# A minibinder for the leucine-responsive regulatory protein

The target is the leucine-responsive regulatory protein from Pseudomonadota.

Target sequence: MAIDKTEIKILKLLQDDARITNQVLAEKVGMSASPCWRRVKKLEEEHVIEGYRAILNRKKIGLGVMVFVRVIIDSDSEAEAQKFEQEVTELENVVACYSIGGDTDFLLQVVSHDLDSYADFAMTVIRRLPGIKEMQSMFVLKEIKPLDAYPISLI

Starting binder sequence: EFTVRLPVDKSKPVRELHIEFMKRLFQAIREANDSLEEQIKSIKALIKGLKESLERLEASGDDSDRAKESKEFFRVAIEVLEELLKELEAEQ

In silico complex, binder last:
Amino acid sequence: MAIDKTEIKILKLLQDDARITNQVLAEKVGMSASPCWRRVKKLEEEHVIEGYRAILNRKKIGLGVMVFVRVIIDSDSEAEAQKFEQEVTELENVVACYSIGGDTDFLLQVVSHDLDSYADFAMTVIRRLPGIKEMQSMFVLKEIKPLDAYPISLI
Amino acid sequence: EFTVRLPVDKSKPVRELHIEFMKRLFQAIREANDSLEEQIKSIKALIKGLKESLERLEASGDDSDRAKESKEFFRVAIEVLEELLKELEAEQ
């Protein structure tokens, strides 16, 4: 389903400020309030807009350590890889997990309060995940550009 | 650059994996800091954090298998780091 020009404008404005009122949004896209509300509702119902969340400052909330973990799985069994995927999604400290190409099977993004908390989590939780052949912790020294928006201009 | 390979050899006792990991982390902290003074400061801060985490976990009364493993990790980590710190301080 193609996203039309009006919907692109709505998405751009909502990514910039999700607290924008429906009335102001409607004015900016050249619609009356009721049709604008219905277009936003449509985007939500079709899961083009997956939700609304506050963007938090990781360090100010005490999550001072961020680590990317490279994982290589020692199994050619599809079932064990699926078990790894299921278990890793339940770990709160793992804020993202990707199956990636190349010589690494998974890349985890992990947050914790400090280095001792990370060390415990790594050795008592991550290490026990099924099928792990190799693991490497790569500590983030500086977060130069955090993810906060998708480029609407590429649509 | 601050990277640590985690020991995952399932044929080894878990205590040996904890020791090996802490030795690798100790070395990575040393390589991340050029001055001996900053290395010592960083290791002391890590030991303090480990001790505080162990005290909180012991006070919680949590006797789950997960909590028992964390307590053992903290105890081993403190032991290893305190021994390595003594060696590091002798370099001063």

Every structure and binding outcome described here is a computational prediction, not a measurement.

## F73Y

When F73Y is introduced into the starting design, which serves as the first baseline, predicted binding is greatly weakened. F73, on the binder's third helix, lies against target residues A119, D120 and M123, whereas the tyrosine variant cannot be placed reliably on the target. Tyrosine adds only a hydroxyl, so this site may lack either room for that group or a partner to compensate for burying it. F73 stays.

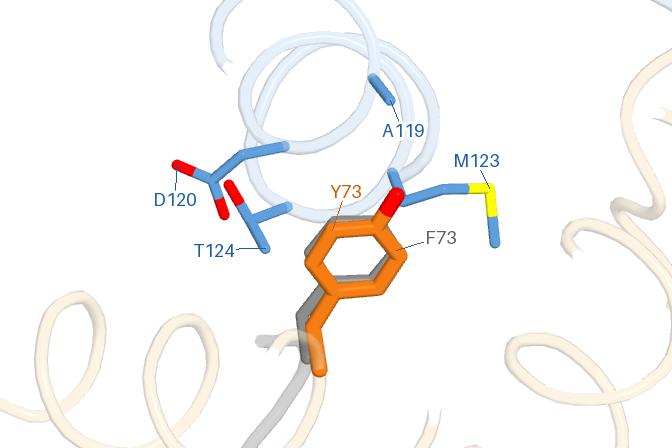
F73Y, with the old side chain in gray, the new one in orange, and target residues A119, D120, M123 and T124 in blue. Each close-up shows one of several predicted models, with close polar atoms joined by dashes; the discussion ignores those that don't recur across predictions.

## V4P

The short version for V4P: likely much worse binding. V4 sits in the binder's strand and makes a backbone hydrogen bond to S137 in a strand of the target. With proline, no dependable binding arrangement emerges. Proline has no amide hydrogen and restricts the backbone, so it probably disrupts the pairing of the strands. The baseline keeps valine.

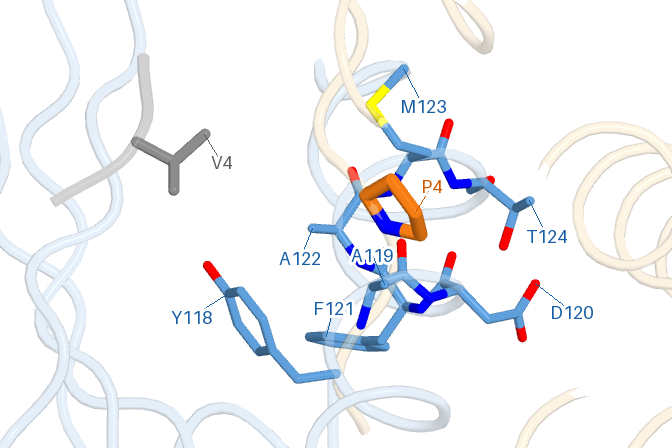
V4P laid onto the baseline's pose, beside target residues Y118 through T124.

## V4H

In this binder, V4H is predicted to reduce binding sharply. Histidine could in principle preserve the backbone hydrogen bond to target S137, yet the modelled complex is again uncertain, so that contact alone does not explain the result. One inference covering both replacements is that the position needs a compact, nonpolar residue that favors strand geometry. Valine is retained.

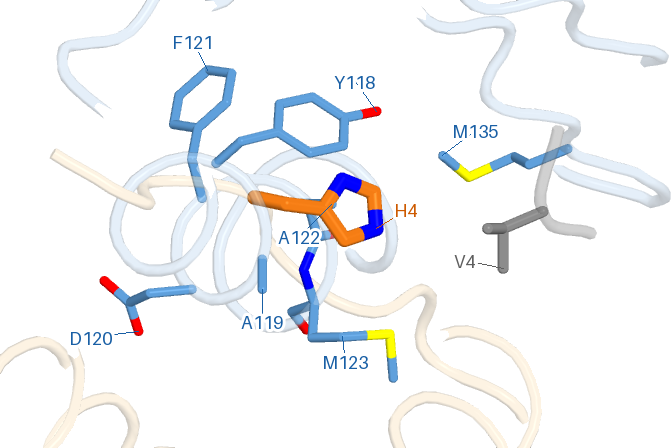
V4H overlaid on the baseline's pose, with target residues Y118 through M123 and M135.

## T3Y

The next variant carries T3Y, and it is predicted to be a looser binder than the baseline. T3, in the binder's strand, rests on target M138, and tyrosine reaches target Q136 as well. Nearby, binder V4 gains contact with target F139, while binder R5 loses its contact with Q136. The large ring may take space from R5, although this exchange does not clearly account for the decline. The replacement is dropped.

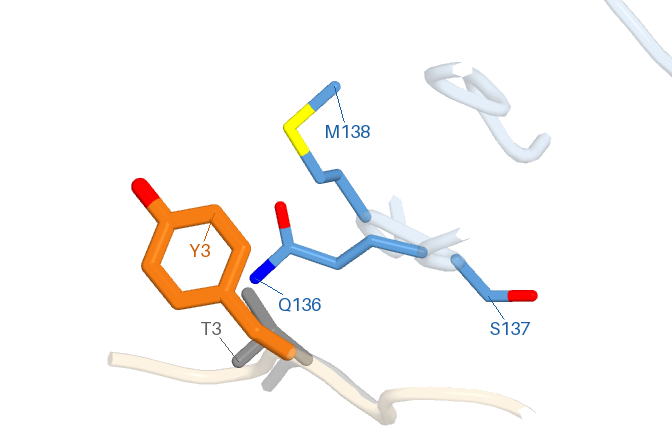
T3Y beside target residues Q136, S137 and M138.

## L6R

Relative to the baseline, L6R makes the design a far poorer predicted binder. L6 extends from the binder's strand toward target A122, M123 and M135, and its backbone hydrogen-bonds to that of M135. The arginine variant has no well-defined position on the target. The likely cause is the cost of placing a charged group among nonpolar side chains, and the baseline stands.

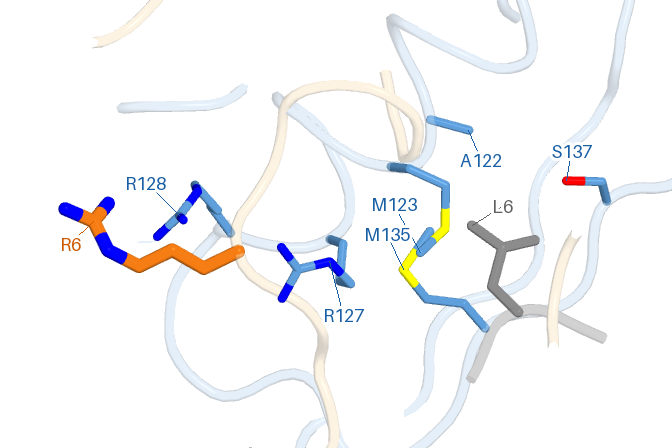
L6R laid onto the baseline's pose, among target residues including A122, M123, R127 and M135.

## F2I and L25W

When F2I and L25W are introduced together, computed binding is much weaker. Isoleucine preserves what F2 does in the binder's strand: a backbone hydrogen bond to target F139 and packing against F139 and L141. On the binder's first helix, L25 touches target L115, and tryptophan extends this to target A119 and F139. Binder T3 also gains contact with target Q136.

These contacts do not explain the loss. Tryptophan may crowd the interface, or the branched isoleucine may fit less well, but the variant cannot separate the two. Neither is kept.

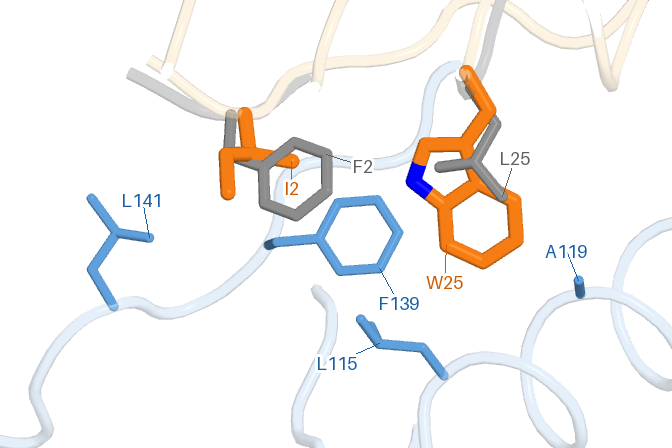
F2I and L25W with target residues L115, A119, F139 and L141.

## V14D

The short version for V14D: likely better binding. V14, on the binder's first helix, only grazes target R127 and R128, whereas aspartate forms salt bridges with them. The gain is plausibly electrostatic, since a nonpolar side chain with little to offer the arginines gives way to a carboxylate that complements their charge. This variant becomes the baseline.

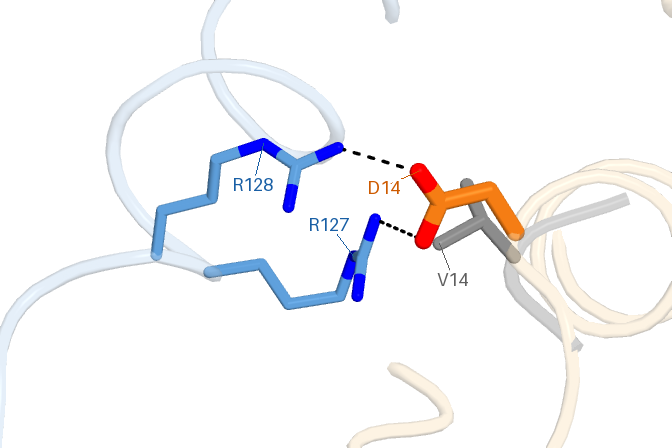
V14D beside target residues R127 and R128.

## L46E and F73W

In the new baseline, the combination of L46E and F73W is expected to reduce binding severely. L46, on the binder's second helix, lies against target L115 and D116, and glutamate keeps only L115. Tryptophan at binder position 73 still covers target A119, D120 and M123, but loses the contact with T124 that F73 makes in this baseline. Binder E69 gains a salt bridge to target R127, while binder F2 parts from target L141 and binder R66 loses its hydrogen bond to T124.

Repulsion between the new glutamate and target D116 is one possible cause, and an oversized ring at position 73 is another. Both replacements are discarded.

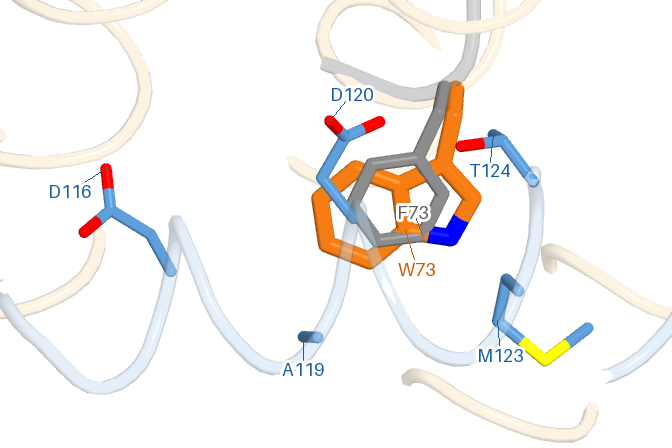
F73W with target residues D116, A119, D120, M123 and T124.

## E1S

Here the replacement is E1S, and the resulting variant is predicted to bind about as tightly as the baseline. Neither glutamate nor serine makes a persistent contact with the target from the binder's N-terminal position, which probably explains why removing the charge matters so little. The baseline keeps E1.

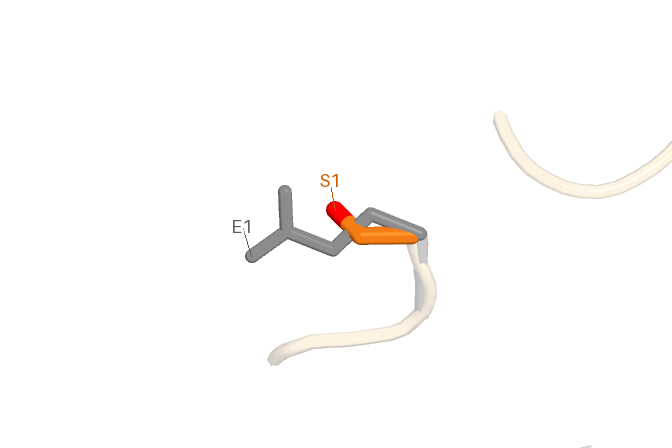
E1S, with no target residue close enough to be drawn.

## T3V

Relative to the baseline, T3V gives a roughly equivalent predicted binder. Valine maintains the strand's contact with target M138 and adds target Q136, while binder E69 settles against target R128. Threonine and valine have similar branched shapes, suggesting that size matters more here than the hydroxyl. Tyrosine also reaches Q136, so that contact alone seems to bring no benefit. T3 remains.

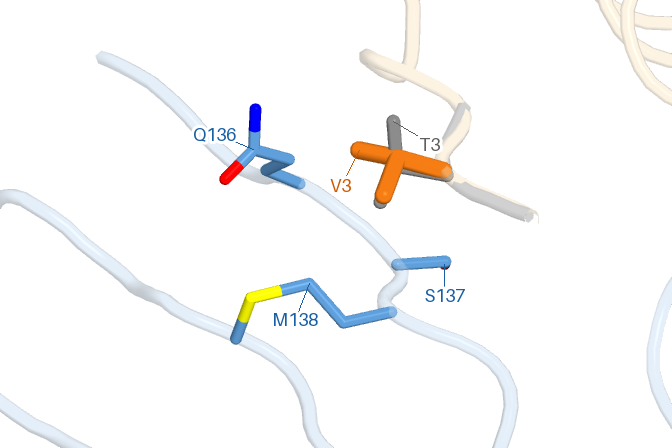
T3V beside target residues Q136, S137 and M138.

## F2K and L6F

When F2K and L6F are introduced into the binder's strand, predicted binding is left essentially unchanged. Lysine still touches target L141 but gives up both the packing and the backbone hydrogen bond with target F139. Phenylalanine at position 6 retains target M123 and M135, including the backbone hydrogen bond, and loses A122.

Neighboring contacts shift as well. Binder V8 moves from target M135 to R127 and I132, and binder R5 lies against target E134. Binder P7 and F73 lose touch with target M123 and T124, respectively. The replacements may each be neutral, or a gain from one may offset a loss from the other. The pair is not adopted.

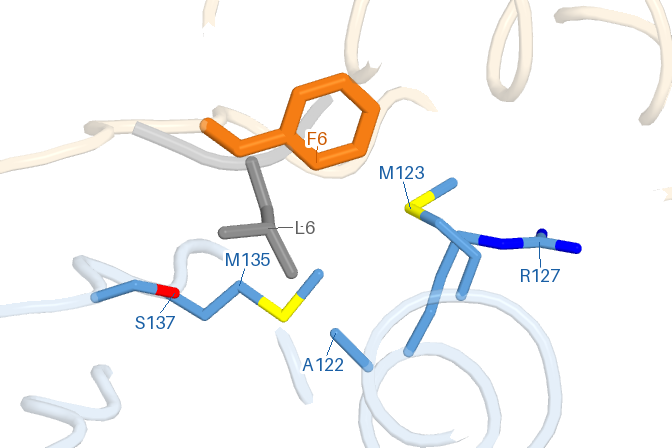
L6F among target residues A122, M123, R127, M135 and S137.

## F74M

The short version for F74M: likely no change. F74, on the binder's third helix, rests against target D120, and methionine does the same. An aromatic ring appears unnecessary here when another sizeable nonpolar side chain fills the space. The baseline retains F74.

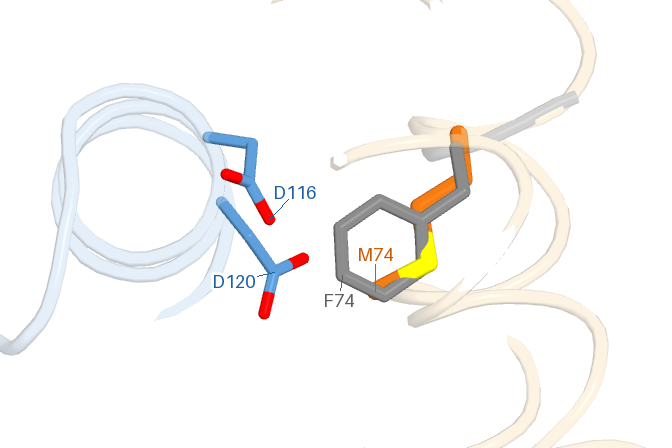
F74M beside target residues D116 and D120.

## L6I and L17K

In this binder, L6I together with L17K greatly reduces modelled binding. In the baseline, strand residue L6 meets target A122, M123 and M135, and L17 on the first helix lies along target R127. The variant yields no trustworthy complex from which to read new contacts. Isoleucine branches nearer the backbone and may fit poorly, while lysine could be repelled by R127. Either or both could be responsible, and neither is carried forward.

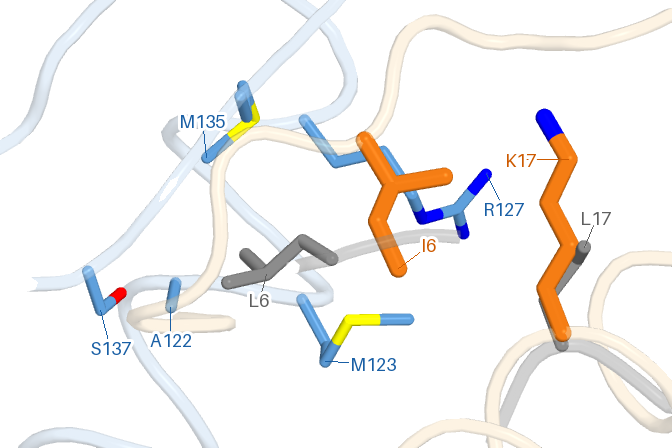
L6I and L17K overlaid on the baseline's pose, with target residues A122, M123, R127, M135 and S137.

## T3Y and D14S

This variant combines T3Y with D14S, and it is expected to bind more loosely than the baseline. Tyrosine in the binder's strand again touches target Q136 in addition to M138. On the first helix, serine trades the salt bridges with target R127 and R128 for a hydrogen bond to R127. Binder E69 also gains packing against R128.

Losing the charge plausibly contributes, but T3Y is already unfavorable alone in the starting design, so the decline cannot be assigned to D14S. The baseline keeps T3 and D14.

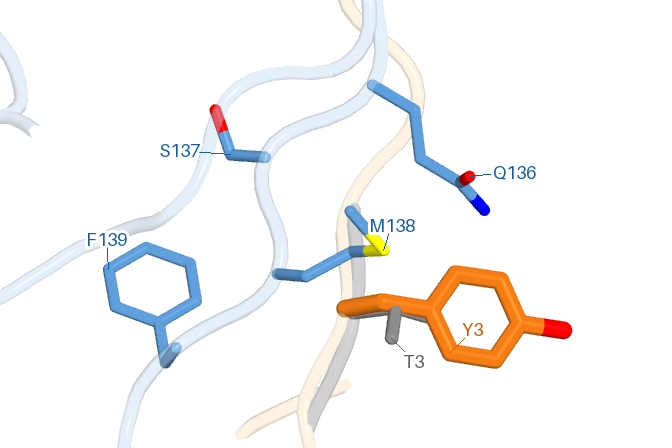
T3Y with target residues Q136, S137, M138 and F139.

## L25A and F74I

Relative to the baseline, L25A and F74I make the design a much poorer predicted binder. L25 on the binder's first helix normally contacts target L115, and F74 on the third contacts target D120. With both replaced, the binder's placement becomes uncertain. Alanine may leave a gap beside L115, and isoleucine may suit the helix or the available space less well than phenylalanine or methionine. Their separate effects are unknown, and both are set aside.

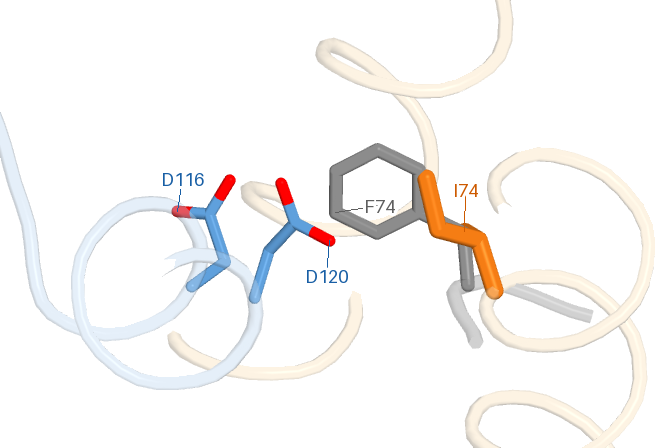
F74I laid onto the baseline's pose, beside target residues D116 and D120.

## L17I and S53T

When L17I and S53T are introduced, computed binding stays about the same. Isoleucine on the binder's first helix still lies against target R127, and threonine on the second preserves the hydrogen bond to target D116. Binder V8 gains contact with R127 and a backbone hydrogen bond to target K133, and binder R5 packs against target E134. Meanwhile, binder L6, P7 and F73 lose contact with target A122, M123 and T124, respectively.

Both replacements conserve the original chemistry, and the surrounding shifts appear to balance. The baseline is unchanged.

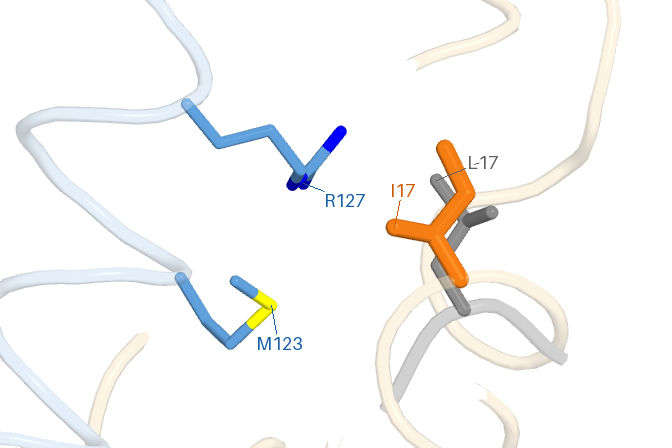
L17I beside target residues M123 and R127.

## F2M and L6F

The short version for F2M with L6F: likely better binding. Methionine keeps the strand's packing and backbone hydrogen bond with target F139, and touches target L115 in place of L141. F6 again holds target M123 and M135, with the backbone hydrogen bond intact, and loses A122. The earlier shifts recur: binder V8 moves from target M135 to R127 and I132, binder R5 packs against target E134, and binder P7 and F73 lose target M123 and T124.

This variant differs from the one with F2K and L6F only at position 2, so methionine is favored over lysine there, probably because it maintains the pairing with F139 and suits the nonpolar surroundings. Neither F2M nor L6F is tested alone, so the gain over the baseline belongs to the pair. Both enter the new baseline.

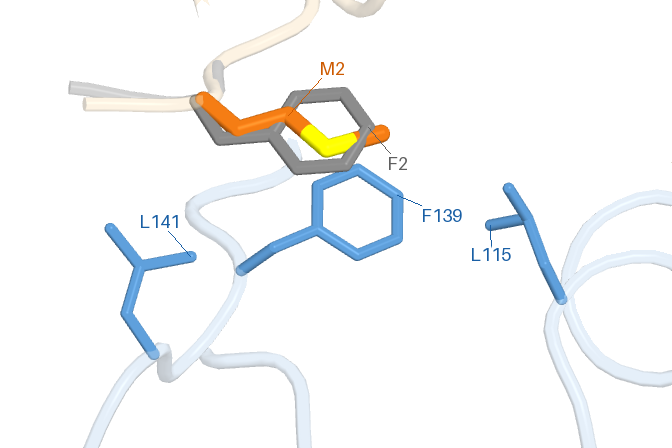
F2M among target residues L115, F139 and L141.

## L50R

In this binder, L50R is predicted to reduce binding drastically. L50, on the binder's second helix, rests against target D116. Arginine might seem a natural partner for that aspartate, but the variant finds no reliable fit on the target. The longer, charged side chain may lack the room or the geometry for a salt bridge. L50 stays.

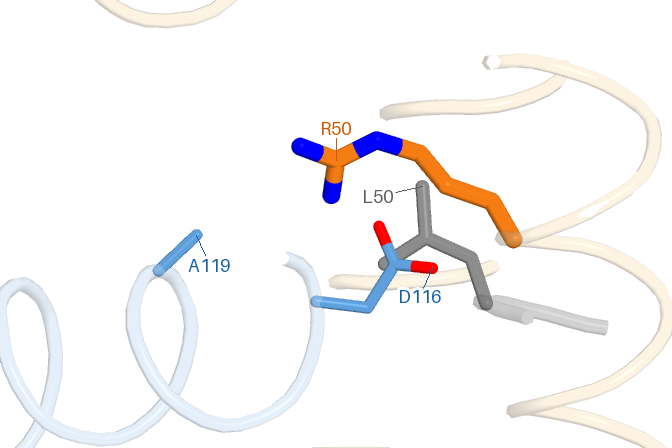
L50R overlaid on the baseline's pose, with target residues D116 and A119.

## The resulting design

The best design overall carries F2M, L6F and V14D. It is predicted to bind far better than the starting design, and its interface is modelled with confidence.

Final binder sequence: EMTVRFPVDKSKPDRELHIEFMKRLFQAIREANDSLEEQIKSIKALIKGLKESLERLEASGDDSDRAKESKEFFRVAIEVLEELLKELEAEQ

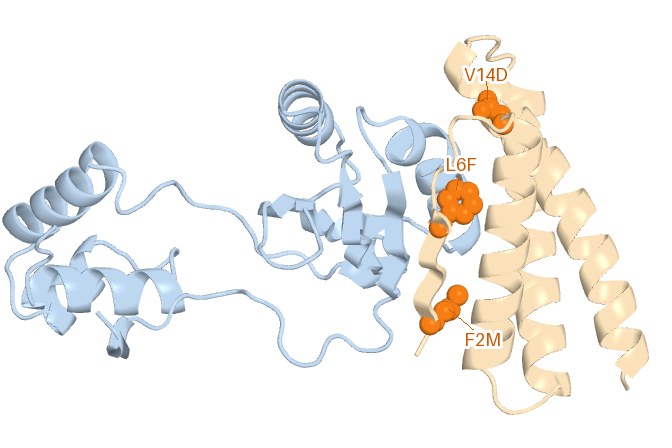
The whole final complex, with the target in pale blue, the binder in pale orange and the side chains changed by F2M, L6F and V14D as orange spheres.

## What this target wants from a binder

The predictions favor a binder that pairs with the target's strand, with backbone hydrogen bonds from binder positions 2, 4, 6 and 8 to target F139, S137, M135 and K133. Methionine at 2 with phenylalanine at 6 is the best combination tried, offering nonpolar surface to target L115, F139, M123 and M135. Position 4 favors valine, and position 3 a small branched residue.

On the binder's helices, the favored design sets nonpolar F21, L25, L46, L50 and F73 against the target helix running from L115 to M123, while binder S53 and S70 hydrogen-bond to target D116 and D120. The clearest gain from a single replacement comes from aspartate at binder position 14, facing target R127 and R128. Serine at binder position 1, methionine at 74, and isoleucine at 17 together with threonine at 53 are tolerated.

The predictions disfavor proline or histidine at binder position 4, tyrosine at 3 or 73, and arginine at 6 or 50. Paired replacements also suggest caution, less certainly, about resizing L25, enlarging F73, placing isoleucine at 2, 6 or 74, or putting a like charge next to target D116 or R127. A complementary charge appears to help where the original side chain hardly engages the target, but not in place of a leucine that already packs against it.